Nanobody variants against a bacterial HPt domain-containing protein

Target sequence, which may be one domain of the full protein: MPDEQEPVLNKQAALELCDDDEELFLEIVVAYLEDAIEHSRQLLFALEAGDAHEVEERAHALKGASANICAGPVREAALQLERAGRNKDLSQTPQLYKVFKKEFERLLEYLKSLPPPSEGG

Starting nanobody (VHH): QLQLVESGGGLVQAGGSMRLSCAASGFTNIVSMGWHRQAPGKQRELVAKIDLTLPRYDDSVKGRFTISRDNTKNTVYLQMNSLKVEDTAVYYCAAGYVGDLGYDTYWGQGTQVTVSS

Computed backbone of the complex, before any changes:
Amino acid sequence: MPDEQEPVLNKQAALELCDDDEELFLEIVVAYLEDAIEHSRQLLFALEAGDAHEVEERAHALKGASANICAGPVREAALQLERAGRNKDLSQTPQLYKVFKKEFERLLEYLKSLPPPSEGG
Amino acid sequence: QLQLVESGGGLVQAGGSMRLSCAASGFTNIVSMGWHRQAPGKQRELVAKIDLTLPRYDDSVKGRFTISRDNTKNTVYLQMNSLKVEDTAVYYCAAGYVGDLGYDTYWGQGTQVTVSS
Repeated sequence: MPDEQEPVLNKQAALELCDDDEELFLEIVVAYLEDAIEHSRQLLFALEAGDAHEVEERAHALKGASANICAGPVREAALQLERAGRNKDLSQTPQLYKVFKKEFERLLEYLKSLPPPSEGG
Repeated sequence: QLQLVESGGGLVQAGGSMRLSCAASGFTNIVSMGWHRQAPGKQRELVAKIDLTLPRYDDSVKGRFTISRDNTKNTVYLQMNSLKVEDTAVYYCAAGYVGDLGYDTYWGQGTQVTVSS
């Protein structure tokens, strides 16, 4: 295997899960974004409230959803937030959330740059 | 700040065509743009949208309406062909975007499309 450096989204792996169907891949990614954006909003509210259980729950959902589309860096950032919530130690979560937000924004920019599916309407 | 500039609309005979346009400004992270419509006494319903790069259509307009995007701009167009009286509604441009508080939808003011028999 090549270097262990993980791309913002492993498109090859994600397409393989979709049997190389680019329209299905885009459908799954759109569904992911809708779900992840809502969980990210709930995560921020939980962080502001100091609610460690809700932080764990929202971050767990983000981790799972990101794994399902092969978005490793976002998944890893969500994992760190999940651990903080599980351990009931939110002292580092401002920094962890900055990392998560940065990686999510990188993923969004990548997704916005994808080519449209084959034309034909 | 955030702005959707809608154009097009008006009166057209059944079987005719019309084109709507919507230009977005002030948004940093638009992920979806499209059109919803609301006929009198009905709920607002999706007509067509582009999610990232994927066009989607309500079944009632497939084959008659085409949504497209200017490649370099946050502008979408809705080409409406073979119009029916049932297409009469207020058409609202909508932009789905990622703001500071997460995902949100910004709605245009709407434009009337009237299809006469």

The site on this HPt domain-containing protein is mostly helical. Target residues L26, V30, L33, I37, F104, L108 and L111 form a hydrophobic surface, accompanied by the charged E27, E34, K101, E105 and K112 and a proline-rich loop at P115 to P117. Both chains are numbered sequentially, so the nanobody follows no antibody numbering scheme.

All structures here are computed, and every effect on binding is predicted from those models rather than measured. Each step makes one substitution in the incumbent, the best design so far, and is judged against it.

Step 1, L52→E in CDR2, is predicted to diminish binding sharply. The leucine lies among target V30, L33, L111 and K112, whereas the glutamate variant cannot be placed reliably on the target. The likely cause is the cost of burying a charge among mostly hydrophobic side chains. L52 stays.

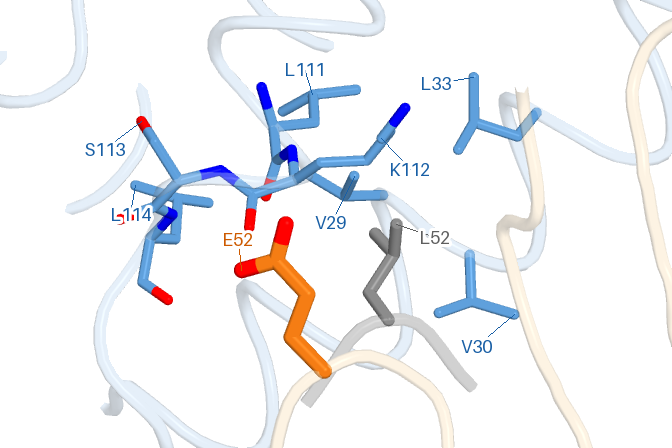
L52→E laid onto the earlier pose, with the old side chain gray, the new one orange, and target residues including V30, L33, L111 and K112 blue. In every panel, a dashed line is a polar contact in that particular model; the discussion ignores those that don't recur across predictions.

Step 2 tries L54→D, also in CDR2, and predicted binding falls steeply. L54 rests against target L26 and E27, and with aspartate the model finds no dependable binding arrangement. Aspartate offers L26 little nonpolar surface and may repel E27, so the leucine is kept.

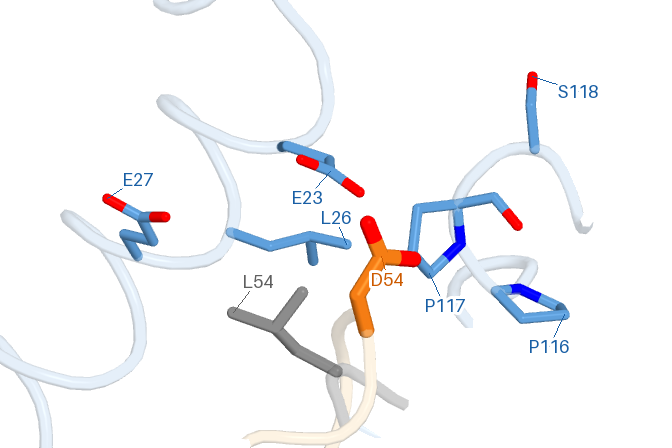
L54→D laid onto the earlier pose, near target E23, L26 and E27.

Step 3, V31→F in CDR1, leaves predicted binding about the same. The valine only grazes target L108, while the phenylalanine reaches target I37. There appears to be room for a ring, but its contact brings no clear benefit and the incumbent stands.

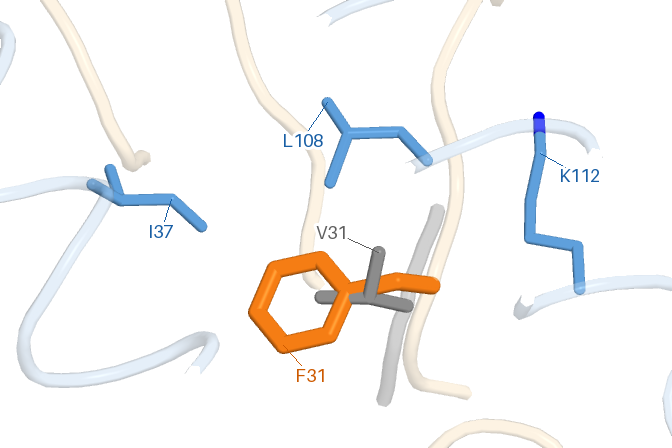
V31→F with target I37, L108 and K112.

In step 4, D51→E in CDR2 makes no real difference to predicted binding. Either acid touches target V30 and sits near the like charge of target E34. An extra methylene changes neither relationship, and D51 remains.

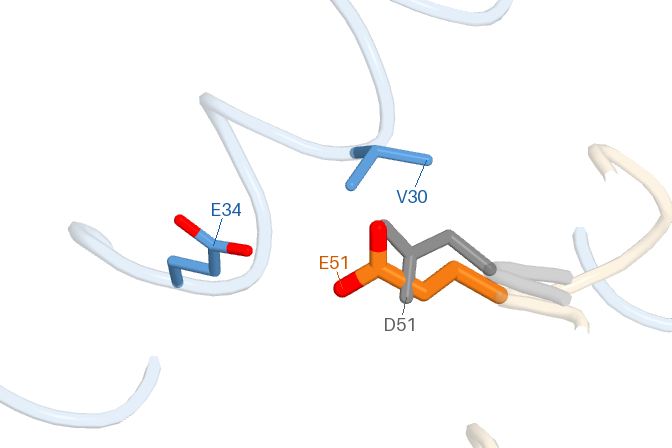
D51→E with target V30 and E34.

Step 5 makes L52→M, which is predicted to diminish binding greatly. Leucine's fit against target V30, L33, L111 and K112 gives way to an uncertain placement of the nanobody. Since methionine is also hydrophobic, this spot probably depends on leucine's branched shape as well as its nonpolar character. The substitution is dropped.

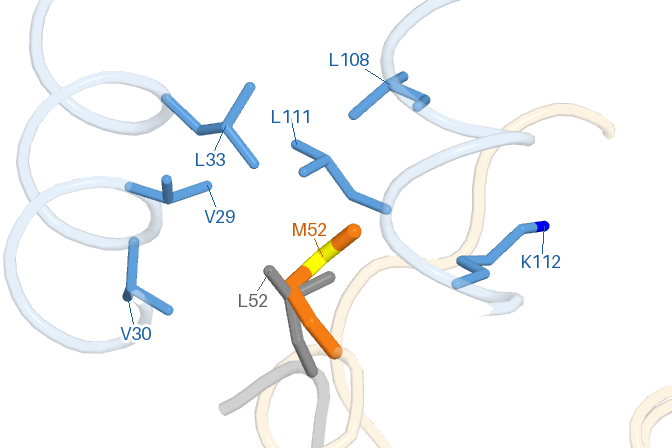
L52→M with target V30, L33, L111 and K112.

Step 6, T53→A in CDR2, is predicted to boost binding strongly. The threonine hydrogen-bonds to the backbone of target P115 and lies against P115 and P116. Alanine keeps only the P116 contact, while elsewhere binder V31 now meets target L33. A smaller side chain may let the nanobody settle better against the helices, outweighing a hydrogen bond that water could also supply. This variant becomes the incumbent.

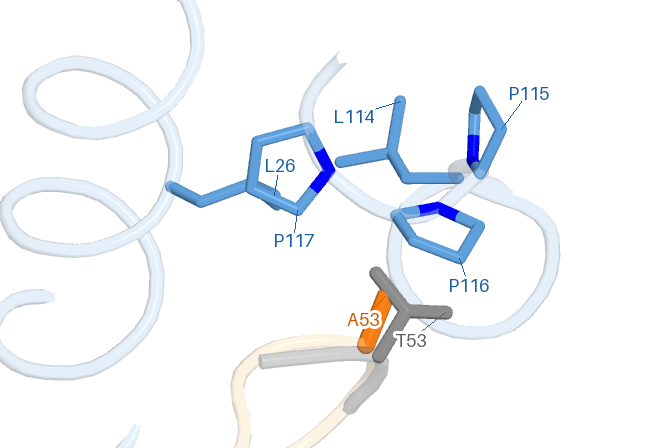
T53→A with target L26, P115, P116 and P117.

With step 7, L54→Q, comes a large loss in predicted binding. The leucine's contacts with target L26 and E27 are replaced by no trustworthy interface. Glutamine is neutral, so charge repulsion alone cannot explain the losses at this position, and missing hydrophobic surface is a more plausible common cause. L54 is retained.

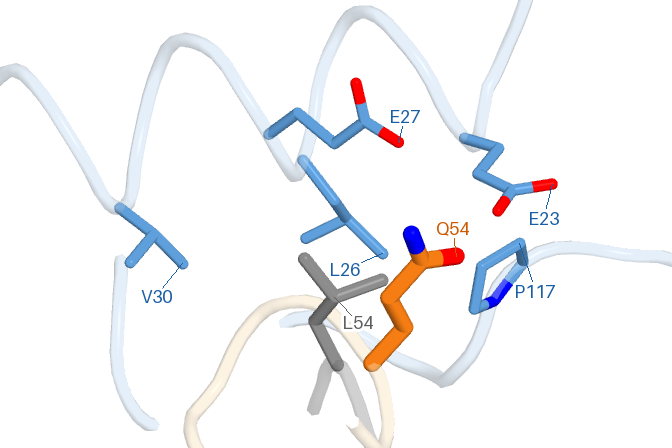
L54→Q laid onto the earlier pose, near target L26, E27 and V30.

Step 8 introduces D51→V and is predicted to diminish binding severely. The aspartate touches target V30 close to E34. Although valine removes the like charge, the variant has no reliable modelled position, leaving no new contacts to explain the result. The incumbent keeps D51.

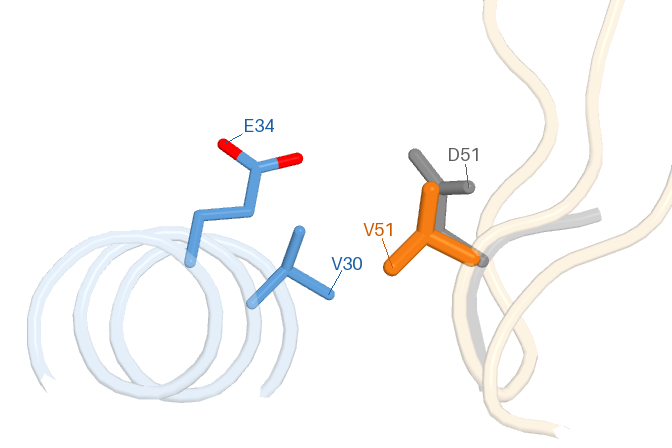
D51→V with target V30 and E34.

In step 9, L54→K is predicted to diminish binding by a wide margin. Lysine could in principle pair with target E27, which the leucine touches along with L26, but no convincing complex emerges. Acidic, neutral polar and basic replacements all fare badly, suggesting that position 54 needs hydrophobic contact. Leucine stays.

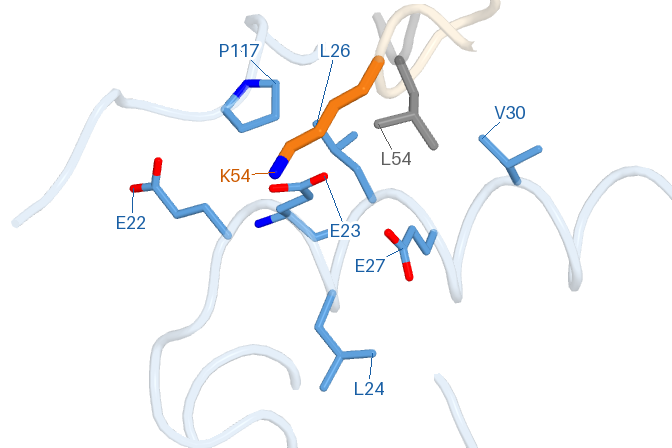
L54→K laid onto the earlier pose, near target E23, L26, E27 and V30.

Step 10, Y97→T in the binder's CDR3, is predicted to boost binding. Neither residue makes a steady contact with the target. Elsewhere, binder A53 gains contact with target L26, and binder D100 forms a salt bridge with target K101 while also nearing the like charge of target E105. The effect seems indirect, perhaps through a change in how CDR3 sits. The incumbent now carries T53→A/Y97→T.

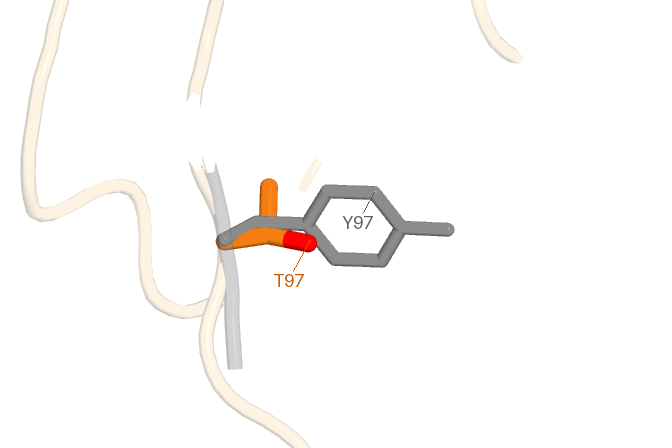
Y97→T in the binder, with no target residue close enough to be drawn.

Step 11 tests V98→M in CDR3, and predicted binding drops far below the incumbent's. The valine spans target I37 and L108. Methionine touches L33, E34 and I37 but leaves L108, and the contacts of binder V31 with target L33 and binder A53 with target L26 disappear. The longer side chain may push the rest of the interface out of place, and it is not kept.

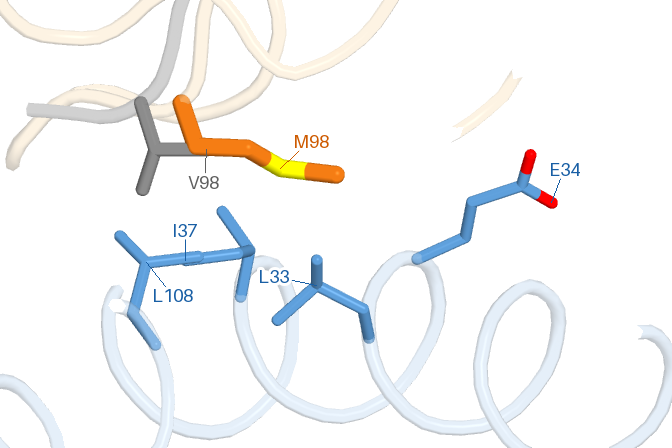
V98→M with target L33, E34, I37 and L108.

Step 12, Y103→D in CDR3, is predicted to diminish binding heavily. The tyrosine leans on target I37, while the aspartate variant has no well-defined place on the target. A short, charged side chain is probably a poor substitute for a ring covering isoleucine. Y103 stays.

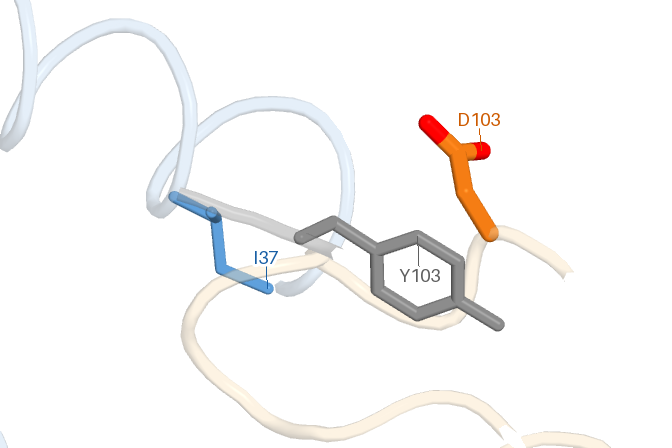
Y103→D laid onto the earlier pose, near target I37.

At step 13, L52→Y, predicted binding is much weaker. The model no longer settles on an interface where leucine had met target V30, L33, L111 and K112. Tyrosine is probably too bulky, which fits the idea that this pocket selects for shape as well as hydrophobicity. The incumbent is unchanged.

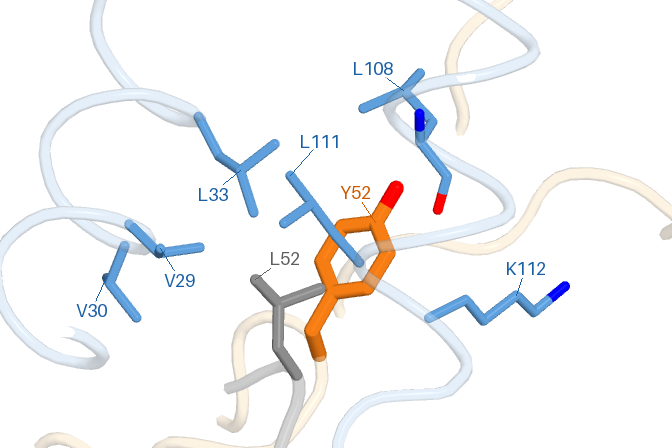
L52→Y with target V30, L33, L111 and K112.

Step 14 makes G102→P in CDR3 and is predicted to diminish binding sharply. Glycine brushes target I37 and R41, and proline only R41. Binder D100 also moves away from the like charge of target E105, which ought to help, so the contacts do not explain the loss. Proline may force an unsuitable backbone shape, and it is not carried forward.

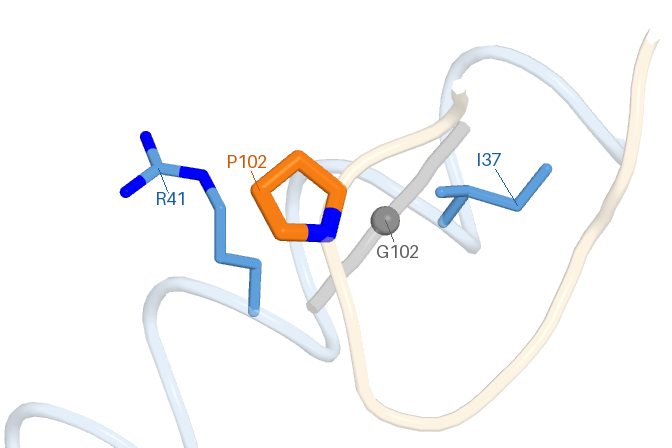
G102→P with target I37 and R41.

In step 15, V98→L brings a large predicted loss of binding. Leucine keeps valine's contacts with target I37 and L108, yet binder V31, L52 and A53 lose their contacts with target L33, V30 and L26, respectively. As with methionine, extra bulk seems to disturb the seating of CDR1 and CDR2. V98 remains.

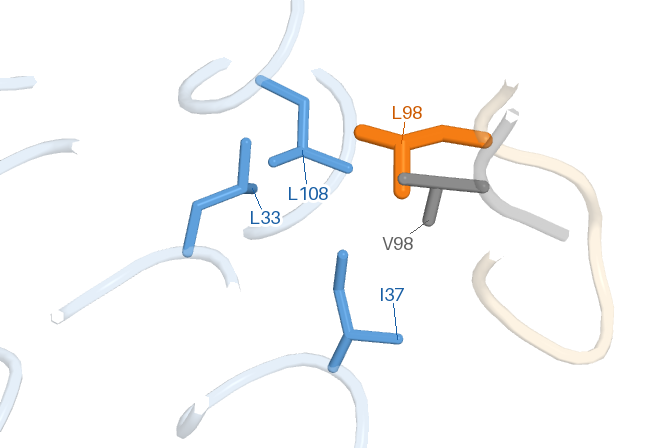
V98→L with target L33, I37 and L108.

Step 16 repeats D51→V, now with T97 in the binder, and is predicted to diminish binding, though less severely than before. Valine keeps the contact with target V30 and removes the like charge beside E34, so the contacts offer no reason for the loss. An acid here may support the nanobody's own loop structure, which would fit the tolerance of glutamate. D51 is kept.

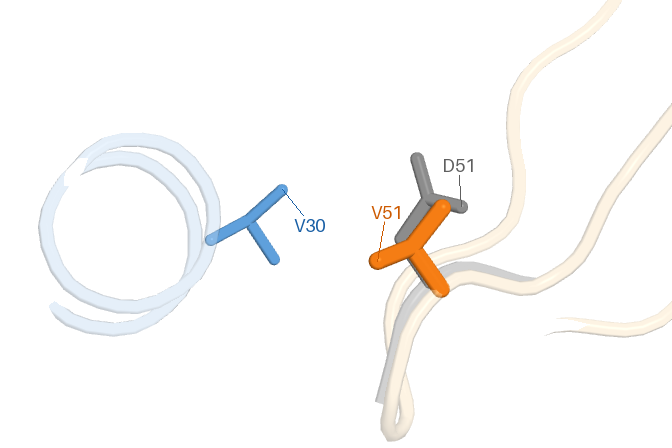
D51→V with target V30.

Step 17, G102→V, is predicted to boost binding. Glycine's faint contacts with target I37 and R41 go, and valine makes no steady contact of its own. Its neighbour, binder L101, now lies against target S40, K101 and F104. Valine may favor a loop shape that presents L101 to the target, one that proline's ring does not allow. The substitution joins the incumbent.

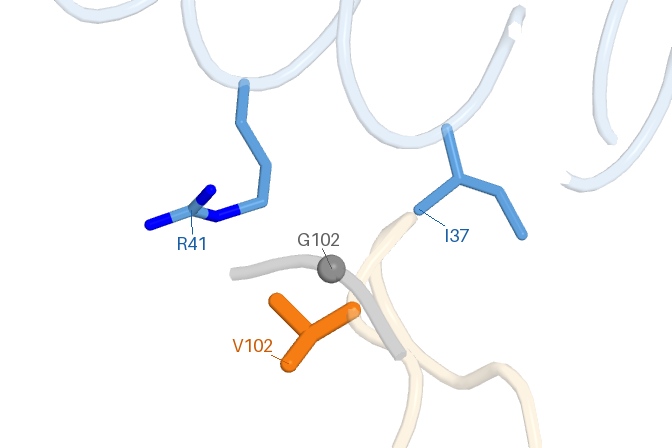
G102→V with target I37 and R41.

For step 18, D100→Y in CDR3, the prediction is greatly diminished binding. Tyrosine still touches target K101 but cannot form aspartate's salt bridge with it. That charge pair appears to be worth more than relief from the nearby target E105, so D100 stays.

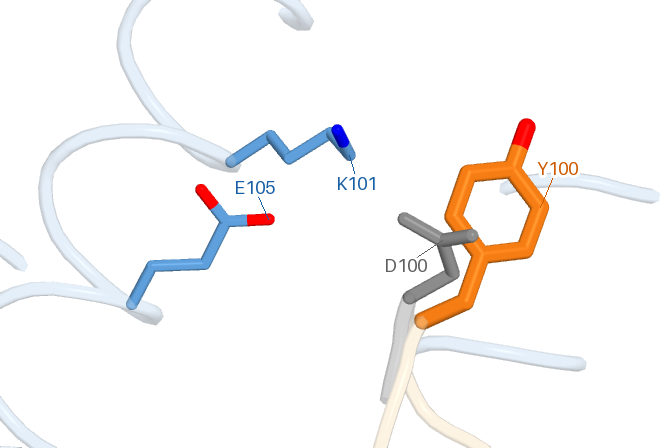
D100→Y with target K101 and E105.

Step 19, T28→S in CDR1, leaves predicted binding essentially level. Threonine only skims target K112, while serine makes a backbone hydrogen bond to it. Such a bond, if exposed, may gain little over bonding to water, and the incumbent keeps T28.

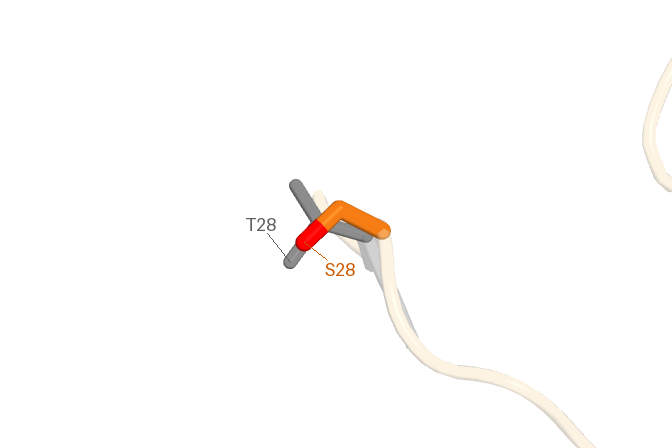
T28→S, with no target residue close enough to be drawn.

The best design of the series is T53→A/Y97→T/G102→V. Its interface is modelled with confidence, and it is predicted to bind far better than the starting nanobody.

Final sequence: QLQLVESGGGLVQAGGSMRLSCAASGFTNIVSMGWHRQAPGKQRELVAKIDLALPRYDDSVKGRFTISRDNTKNTVYLQMNSLKVEDTAVYYCAAGTVGDLVYDTYWGQGTQVTVSS

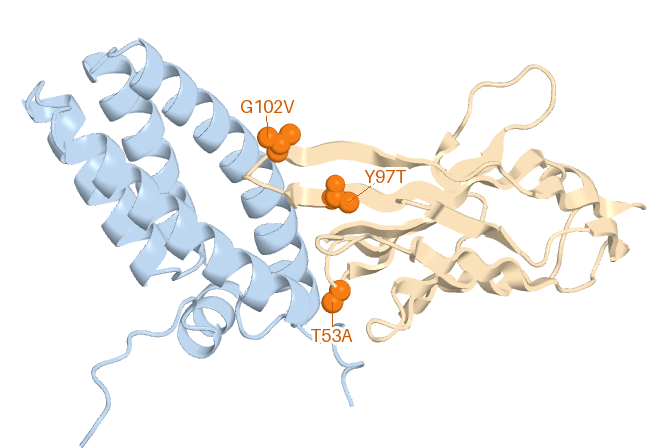
The whole final complex, with the target pale blue, the binder pale orange, and the side chains that differ from the start as orange spheres.

Against this target, the predictions favor closely fitted hydrophobic side chains on the helical surface. In CDR2, binder L52 sits among target V30, L33, L111 and K112, and binder L54 covers target L26, E27 and V30. Between them, a small alanine at 53 suits the target's proline-rich loop better than a hydrogen-bonding threonine. In CDR3, the favored residues are a compact valine at 98 against target I37 and L108, tyrosine at 103 on target I37, and aspartate at 100 paired with target K101. Threonine at binder 97 and valine at 102 make no steady contact themselves, but appear to bring binder D100 and L101 onto the target. An acid at binder 51 is preferred to valine despite the nearby target E34.

The predictions argue against polar or charged residues at binder 54, an acid at 52 or 103, and even methionine or tyrosine in place of L52. They also disfavor larger side chains at 98, proline at 102 and giving up the salt bridge at 100. A new local contact, as at 28 or 31, is not enough by itself: the favored substitutions are those that leave the hydrophobic anchors intact and come with better contact elsewhere in the loops.